Substitutions in a minibinder against a bacterial Imm33-like domain-containing protein

The target is a bacterial Imm33-like domain-containing protein, or possibly one domain of it: MVSAGSVFKDGETLNYGGLIFALRQRGTSLWLGCPRIEGDSVFDDEGDVSPLLSLLAREIHFARSLGVEPEQVNLWDKVVLEEGCLSETDVFMERTPDAPSGDSGWFIGRVVEGEGERVLTALRVWHLLRLRPRLVDAMALPRRFLVVWHGDDVVGVQDANGNERWGLK

The starting design is a 74-residue minibinder: QSSSKFSKLYKKRMKKYRKRRLTTKAWRLIRKLLNDNDDDGKFKIVVVFNDDDDDDNKVTIYIIRDGDIELIYQ

Modelled complex:
Amino acid sequence: MVSAGSVFKDGETLNYGGLIFALRQRGTSLWLGCPRIEGDSVFDDEGDVSPLLSLLAREIHFARSLGVEPEQVNLWDKVVLEEGCLSETDVFMERTPDAPSGDSGWFIGRVVEGEGERVLTALRVWHLLRLRPRLVDAMALPRRFLVVWHGDDVVGVQDANGNERWGLK
Amino acid sequence: QSSSKFSKLYKKRMKKYRKRRLTTKAWRLIRKLLNDNDDDGKFKIVVVFNDDDDDDNKVTIYIIRDGDIELIYQ
């Protein structure tokens, strides 16, 4: 502690990049930890923020590598998806405008199917991280962006104007 | 060769998806309903597209909650 008038304590939280970190006591030091959600951690080791920081770095890098400034999501933001789509190898995701507070704006759907009836549901970004973590890497893209995935690989990105951005690096 | 096959699938999906994009009004309704409900999987929205109609806005939306079906938008 070097700053006068400021003291961080175990259990306090910090908000960085739309993600919330917990302060954890480890011996004589304070460390940043992963937040708990309903008593559980989003990551395997709640006292280790390396996975969370790695995610933040990947989100920022992904957006900037495509020539845009990141529009980050919070772990508690809702994501809309077609029921069952996360078990599909091929999915797309599109960020719609005008999402209310607490909603990422992202919609995730099936590449191959989608005729007629669609069943939509929602989960939170932290839940998506547990189910299919690589999709979150692209979630800092601006509104109206669309990303196509084959497994854990991005195979296409379209910007708000419909222009292809993947492979422009 | 696998890259060529997937590129064609991607382009086909994009073409289809653009024809079936939901309107901003429909998305606002869907997201409000899903955000107002805090349990995953117990509250579902069914969207039905009317493919053979010339009307661009022929979409029917239902809610399924605890086995009950409620028409929300048409």

The site is built largely from strands and the loops between them. The binder's first helix lies over the target's hydrophobic Phe92, Leu146 and Val148. Its second helix covers target Val80 and Leu120 and reaches an acidic loop carrying Asp98 and Asp103, while its first strand pairs with the target backbone at Arg118 and Leu120. All structures and changes in binding here come from computation, not measurement. Each mutant is compared with its parent, the best design so far.

Mutant 1 has leucine in place of Arg13 and isoleucine in place of Phe49. The arginine, in the first helix, rests on target Val111, and the phenylalanine, in the first strand, on target Arg118. Once both substitutions are introduced, the predicted interaction persists essentially unaltered, so the parent stays. Leu13 meets target Asp90, Val111 and Val148, while Ile49 only grazes target Arg118. Gains and losses may cancel.

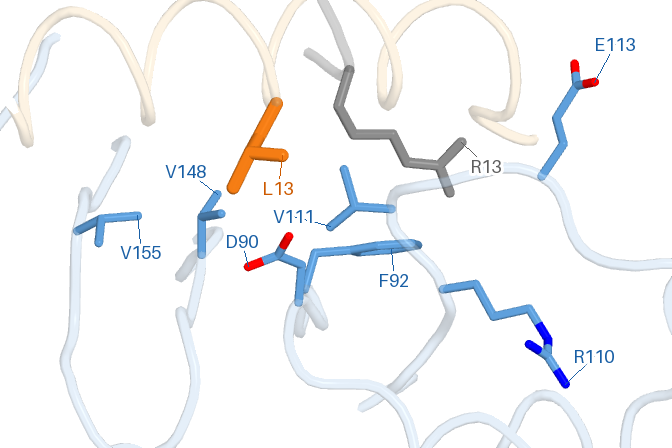
Leucine (orange) in place of binder Arg13 (gray), with target residues including Asp90, Val111 and Val148 in blue. In every panel, a dashed line is a polar contact in that particular model; a bond that most other predictions lack is treated as absent in the text.

Mutant 2 has tyrosine in place of Phe6 and leucine in place of Lys44. Phe6, in the first helix, touches target Asp90, His150 and Val155. Lys44, in the first strand, lies against target Val119 and forms a salt bridge with Glu83. Predicted binding after these substitutions is weaker. Tyr6 makes only glancing contact, and Leu44 keeps target Val119 but loses Glu83. Either loss could contribute.

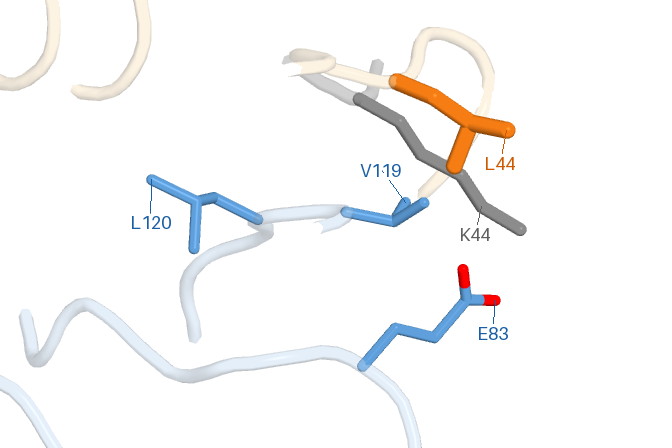
Leucine in place of Lys44, with target Glu83, Val119 and Leu120.

Mutant 3 has asparagine in place of Arg28 and valine in place of Asp40. Arg28, in the second helix, pairs with target Asp98, while the loop residue Asp40 has no lasting partner. The combined change does not appreciably alter computed affinity. The binder's salt bridges from positions 28 and 44 both disappear, but Val40 settles against target Ala122, which may compensate.

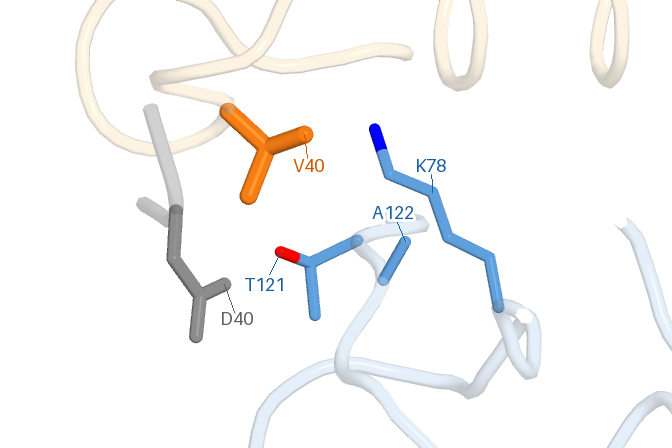
Valine in place of Asp40, with target Lys78, Thr121 and Ala122 and the parent overlaid on the new pose.

Mutant 4 has tyrosine in place of Phe6 again, now with histidine in place of Arg18, a first-helix residue that hydrogen-bonds to target Gln158. Modelled affinity stands about level with the parent's. Tyr6 rests on target Val155, and His18 only brushes target Gln158. Tolerance of tyrosine here casts suspicion on Leu44 in mutant 2, although the tyrosine sits differently in the two models.

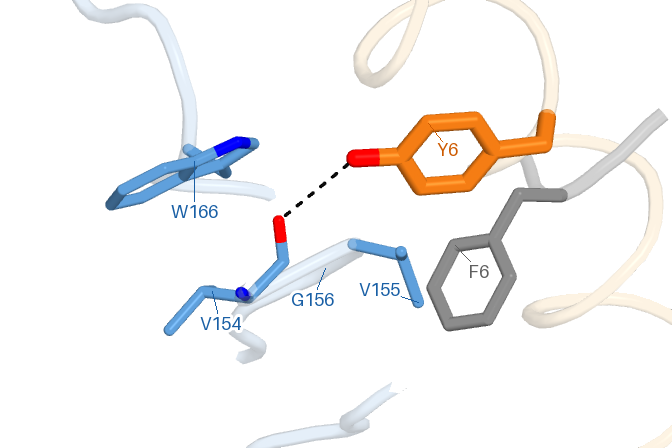
Tyrosine in place of Phe6, with target Val155 and Trp166 and the parent overlaid on the new pose.

Mutant 5 has isoleucine in place of Leu9 and glutamine in place of Arg20, both in the first helix. Leu9 has no steady contact, and Arg20 just reaches target Arg118. The prediction for this pair is roughly affinity-neutral. Ile9 stays unengaged and Gln20 skims target Glu113 and Arg118, so there seems little to gain or lose.

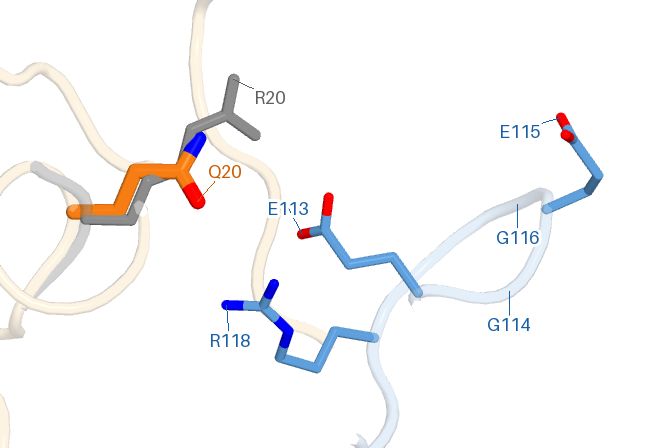
Glutamine in place of Arg20, with target Glu113 through Gly116 and Arg118.

Mutant 6 has leucine in place of Met14, which sits in the first helix against target Leu146 and Val148. This variant shows essentially unchanged binding in the model. Leucine touches the same residues, suggesting that a similarly sized hydrophobic side chain serves this patch equally well.

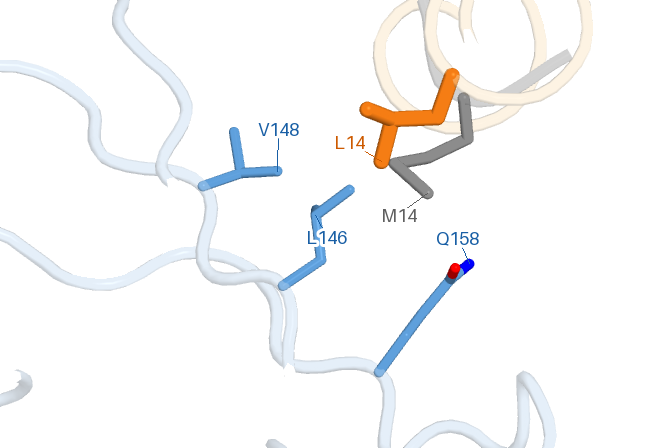
Leucine in place of Met14, with target Leu146, Val148 and Gln158.

Mutant 7 has valine in place of the unengaged Leu9 and histidine in place of Arg20, which grazes target Arg118. With these introduced, the computed interaction remains much as it was. Neither new residue holds a steady contact, and an added contact between binder Lys11 and target Glu164 apparently counts for little.

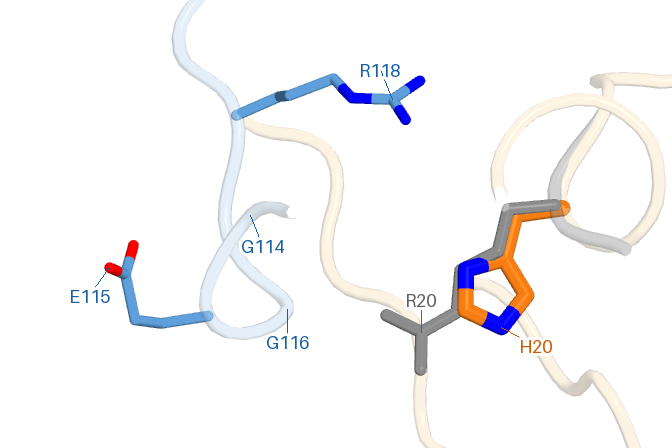
Histidine in place of Arg20, with target Gly114, Glu115, Gly116 and Arg118.

Mutant 8 has glutamate in place of Thr24, in the second helix, and valine in place of Phe43, in a loop. The old residues lightly touch target Asp98 and Thr121, respectively. Binding after these substitutions is predicted to be stronger, and this mutant becomes the parent. Glu24 lies against target Pro97 and forms a salt bridge with Arg144, despite the like charge of nearby Asp98. Val43 hydrogen-bonds through its backbone to target Thr121. Binder Asp38 also trades its salt bridge with target Arg124 for a backbone hydrogen bond to Lys78. The new polar links plausibly help, but neither substitution can be credited alone.

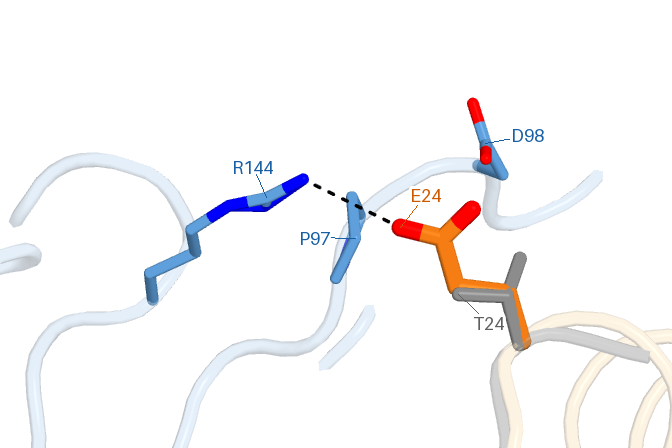
Glutamate in place of Thr24, with target Pro97, Asp98 and Arg144.

Mutant 9 has histidine in place of Phe6 and tryptophan in place of Leu34. In this parent, Phe6 touches target His150. Leu34, in the second helix, nestles against target Val80, Thr121 and Ala122, with its backbone bonded to Lys78. Together the changes decrease predicted affinity. His6 shifts to target Val155, and Trp34 adds target Leu120 but loses the Lys78 bond. Binder Asn35 and Val43 lose hydrogen bonds too. The bulky indole may displace its neighbours, though the histidine could share the blame.

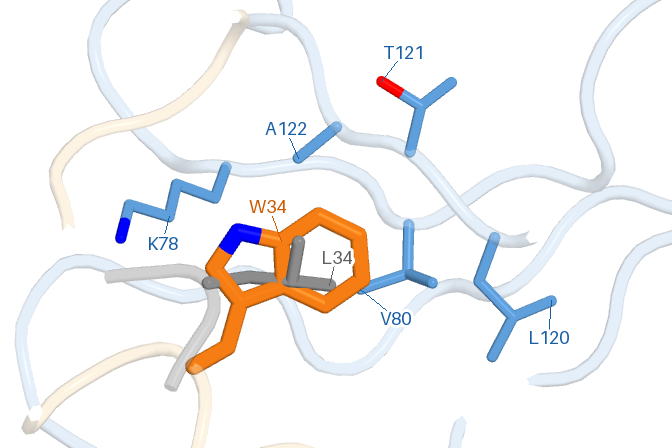
Tryptophan in place of Leu34, with target Lys78, Val80 and Leu120 through Ala122.

Mutant 10 has tryptophan in place of Tyr17. This first-helix tyrosine lies on target Phe92, Phe107 and Leu146 and hydrogen-bonds to Glu94. Computed affinity stands below the parent's. Trp17 keeps both target phenylalanines and reaches Arg118, but gives up Leu146 and the Glu94 bond. Tyrosine probably fits because it offers a ring to the hydrophobic patch and a hydroxyl to the adjacent carboxylate.

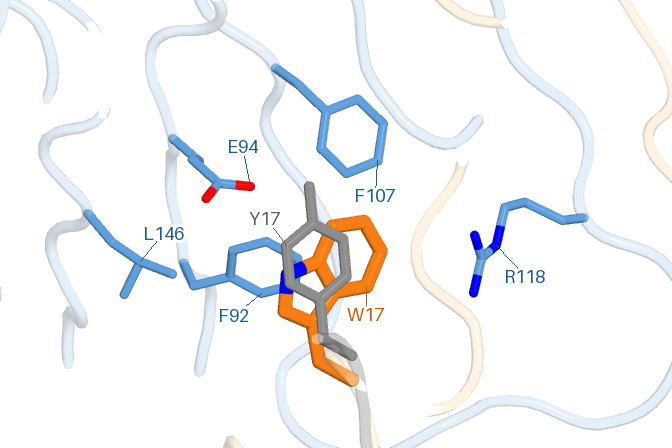
Tryptophan in place of Tyr17, with target Phe92, Glu94, Phe107, Arg118 and Leu146.

Mutant 11 has asparagine in place of Tyr10, which leans from the first helix onto target Val148. The substitution is predicted to be affinity-enhancing and is carried forward in the new parent. Asn10 keeps that contact and hydrogen-bonds to the backbone of target Val155, a bond its short amide seems well placed to make. Elsewhere, binder Ser7 meets target Glu164, binder Arg13 pairs with target Asp90, and the backbone of binder Arg20 bonds to target Arg118, suggesting a better seated helix.

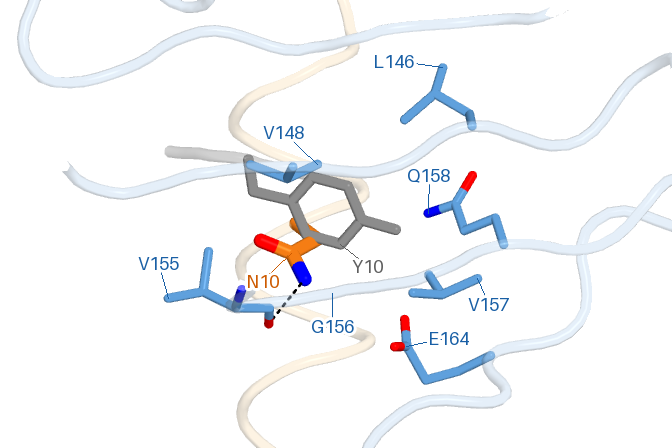
Asparagine in place of Tyr10, with target Val148, Val155 and Gly156.

Mutant 12 has valine in place of Arg31. From the second helix, this arginine contacts target Val80, Ala99 and Pro100, forms a salt bridge with Asp103, and hydrogen-bonds to Thr96 and the backbones of Gly105 and Trp106. The variant shows greatly reduced predicted binding. The model cannot place it reliably, so its contacts are unknown. A short, nonpolar valine presumably cannot replace a network that needs arginine's reach, charge and hydrogen-bond donors.

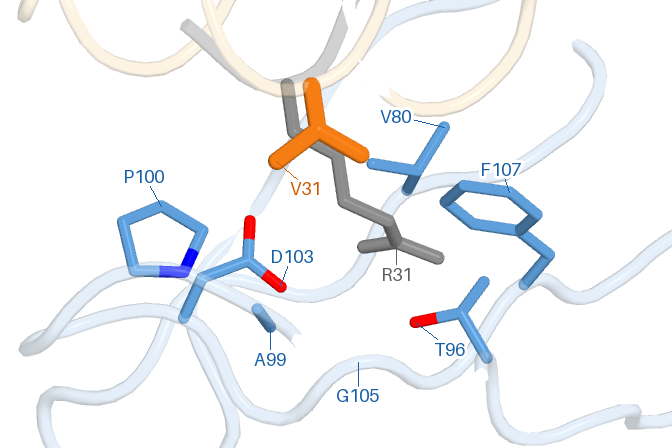
Valine in place of Arg31, with target Val80, Thr96, Asp103 and Gly105.

Mutant 13 has threonine in place of Arg13, which now pairs with target Asp90 and rests on Val111. Once threonine is introduced, the modelled interaction weakens. Thr13 scarcely reaches target Phe92, Val111 and Val148, and neighbouring binder Met14 loses some packing. Since uncharged leucine is tolerated in mutant 1, albeit in another background, lost reach and packing may matter as much as lost charge.

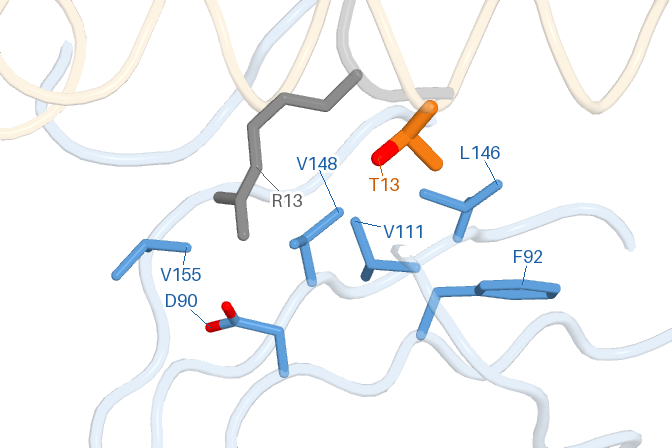
Threonine in place of Arg13, with target Asp90, Phe92, Val111 and Val148.

Mutant 14 has tryptophan in place of Leu22 and isoleucine in place of Val46. Leu22, in the loop between the helices, brushes target Arg118, and Val46, in the first strand, lies against target Glu117. Binding afterward is expected to be far weaker. Trp22 finds no steady partner, while Ile46 retains target Glu117. Farther away, binder Asn10 loses its hydrogen bond and binder Arg13 its salt bridge. The first helix may shift, but the local contacts do not explain so large a drop.

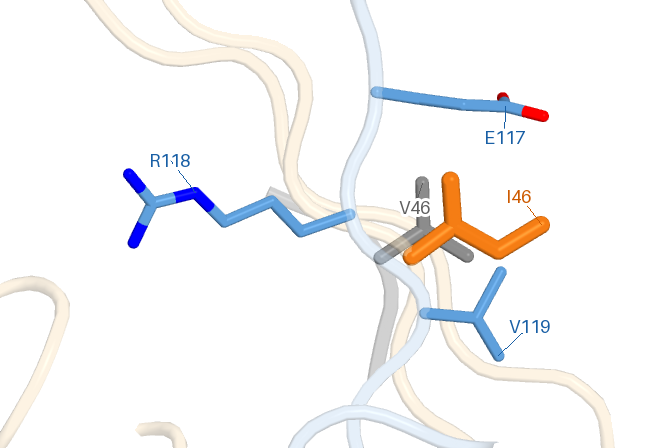
Isoleucine in place of Val46, with target Glu117, Arg118 and Val119.

Mutant 15 has tryptophan in place of Ser3, which sits near the start of the first helix, just within reach of target Gly167. The change leaves predicted affinity about where it was. Trp3 rests against target Glu164, but this contact at the rim is probably too exposed to add much.

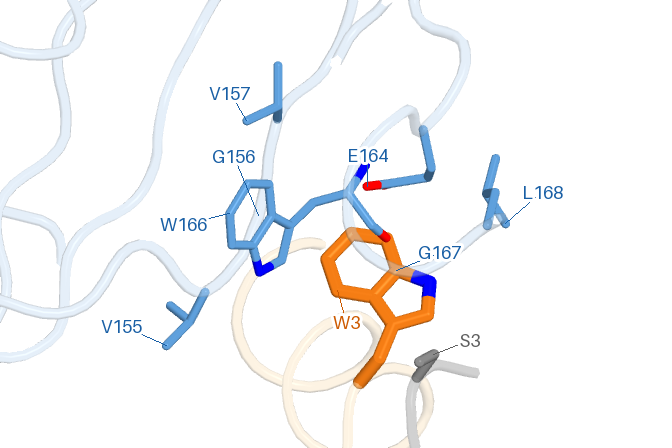
Tryptophan in place of Ser3, with target Glu164, Trp166 and Gly167 and the parent overlaid on the new pose.

Mutant 16 again has leucine in place of Met14, which in the current parent touches target Phe92, Val111, Leu146 and Val148. Expected affinity stands roughly level with the parent's. Leu14 keeps target Phe92 and Leu146, and binder Phe6 picks up target Val155. Hydrophobic character again appears to matter more than the exact contacts.

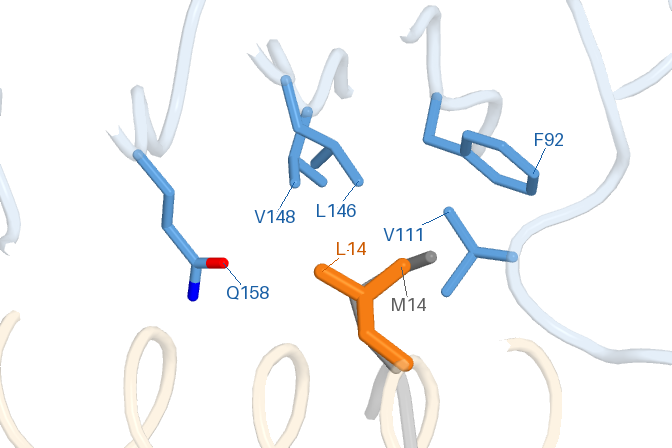
Leucine in place of Met14, with target Phe92, Val111, Leu146 and Val148.

Mutant 17 has aspartate in place of Ser3, the serine that grazes target Gly167. The substitution is computed to be about affinity-neutral. Asp3 makes no lasting contact, consistent with a position at the fringe of the interface.

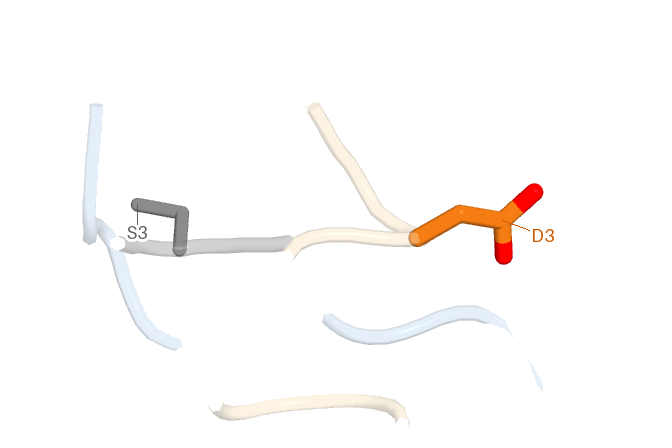
Aspartate in place of Ser3, with no target residue near enough to draw.

The best design overall is mutant 11, which carries asparagine in place of Tyr10, glutamate in place of Thr24 and valine in place of Phe43. It is predicted to bind far better than the starting design, and its interface is modelled with confidence.

Its sequence is: QSSSKFSKLNKKRMKKYRKRRLTEKAWRLIRKLLNDNDDDGKVKIVVVFNDDDDDDNKVTIYIIRDGDIELIYQ

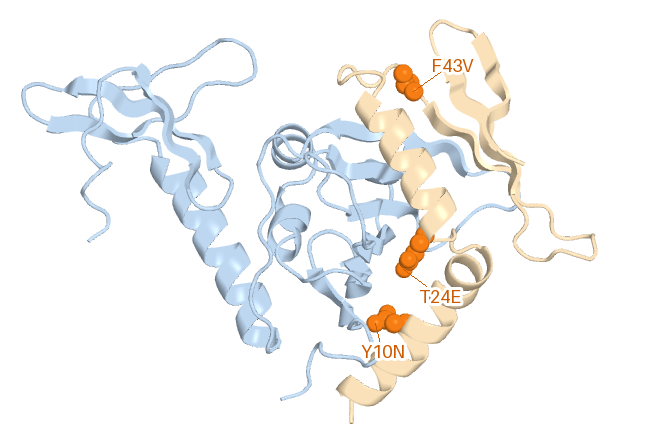
The final complex, with the target pale blue, the binder pale orange and the substituted side chains as orange spheres.

Against this target, the predictions favor hydrophobic packing bordered by well-placed polar groups. The clearest requirement is arginine at binder position 31, reaching into the target loop around Asp103. Along the first helix they favor asparagine at 10 to bond with the target backbone, arginine or perhaps leucine at 13, methionine or leucine at 14, and tyrosine at 17 to bond with target Glu94. Glutamate at 24 and valine at 43 are favored as a pair. Binder Trp27 and the strand pairing through binder Ile45 and Val47 also feature in the modelled interface, though no mutant tests them.

The predictions argue against valine at 31, threonine at 13 and tryptophan at 17. Evidence from paired substitutions also suggests avoiding tryptophan at 34, leucine at 44 and especially tryptophan at 22 combined with isoleucine at 46. Binder positions 3, 9 and 20 accept the substitutions tried, with no clear predicted gain.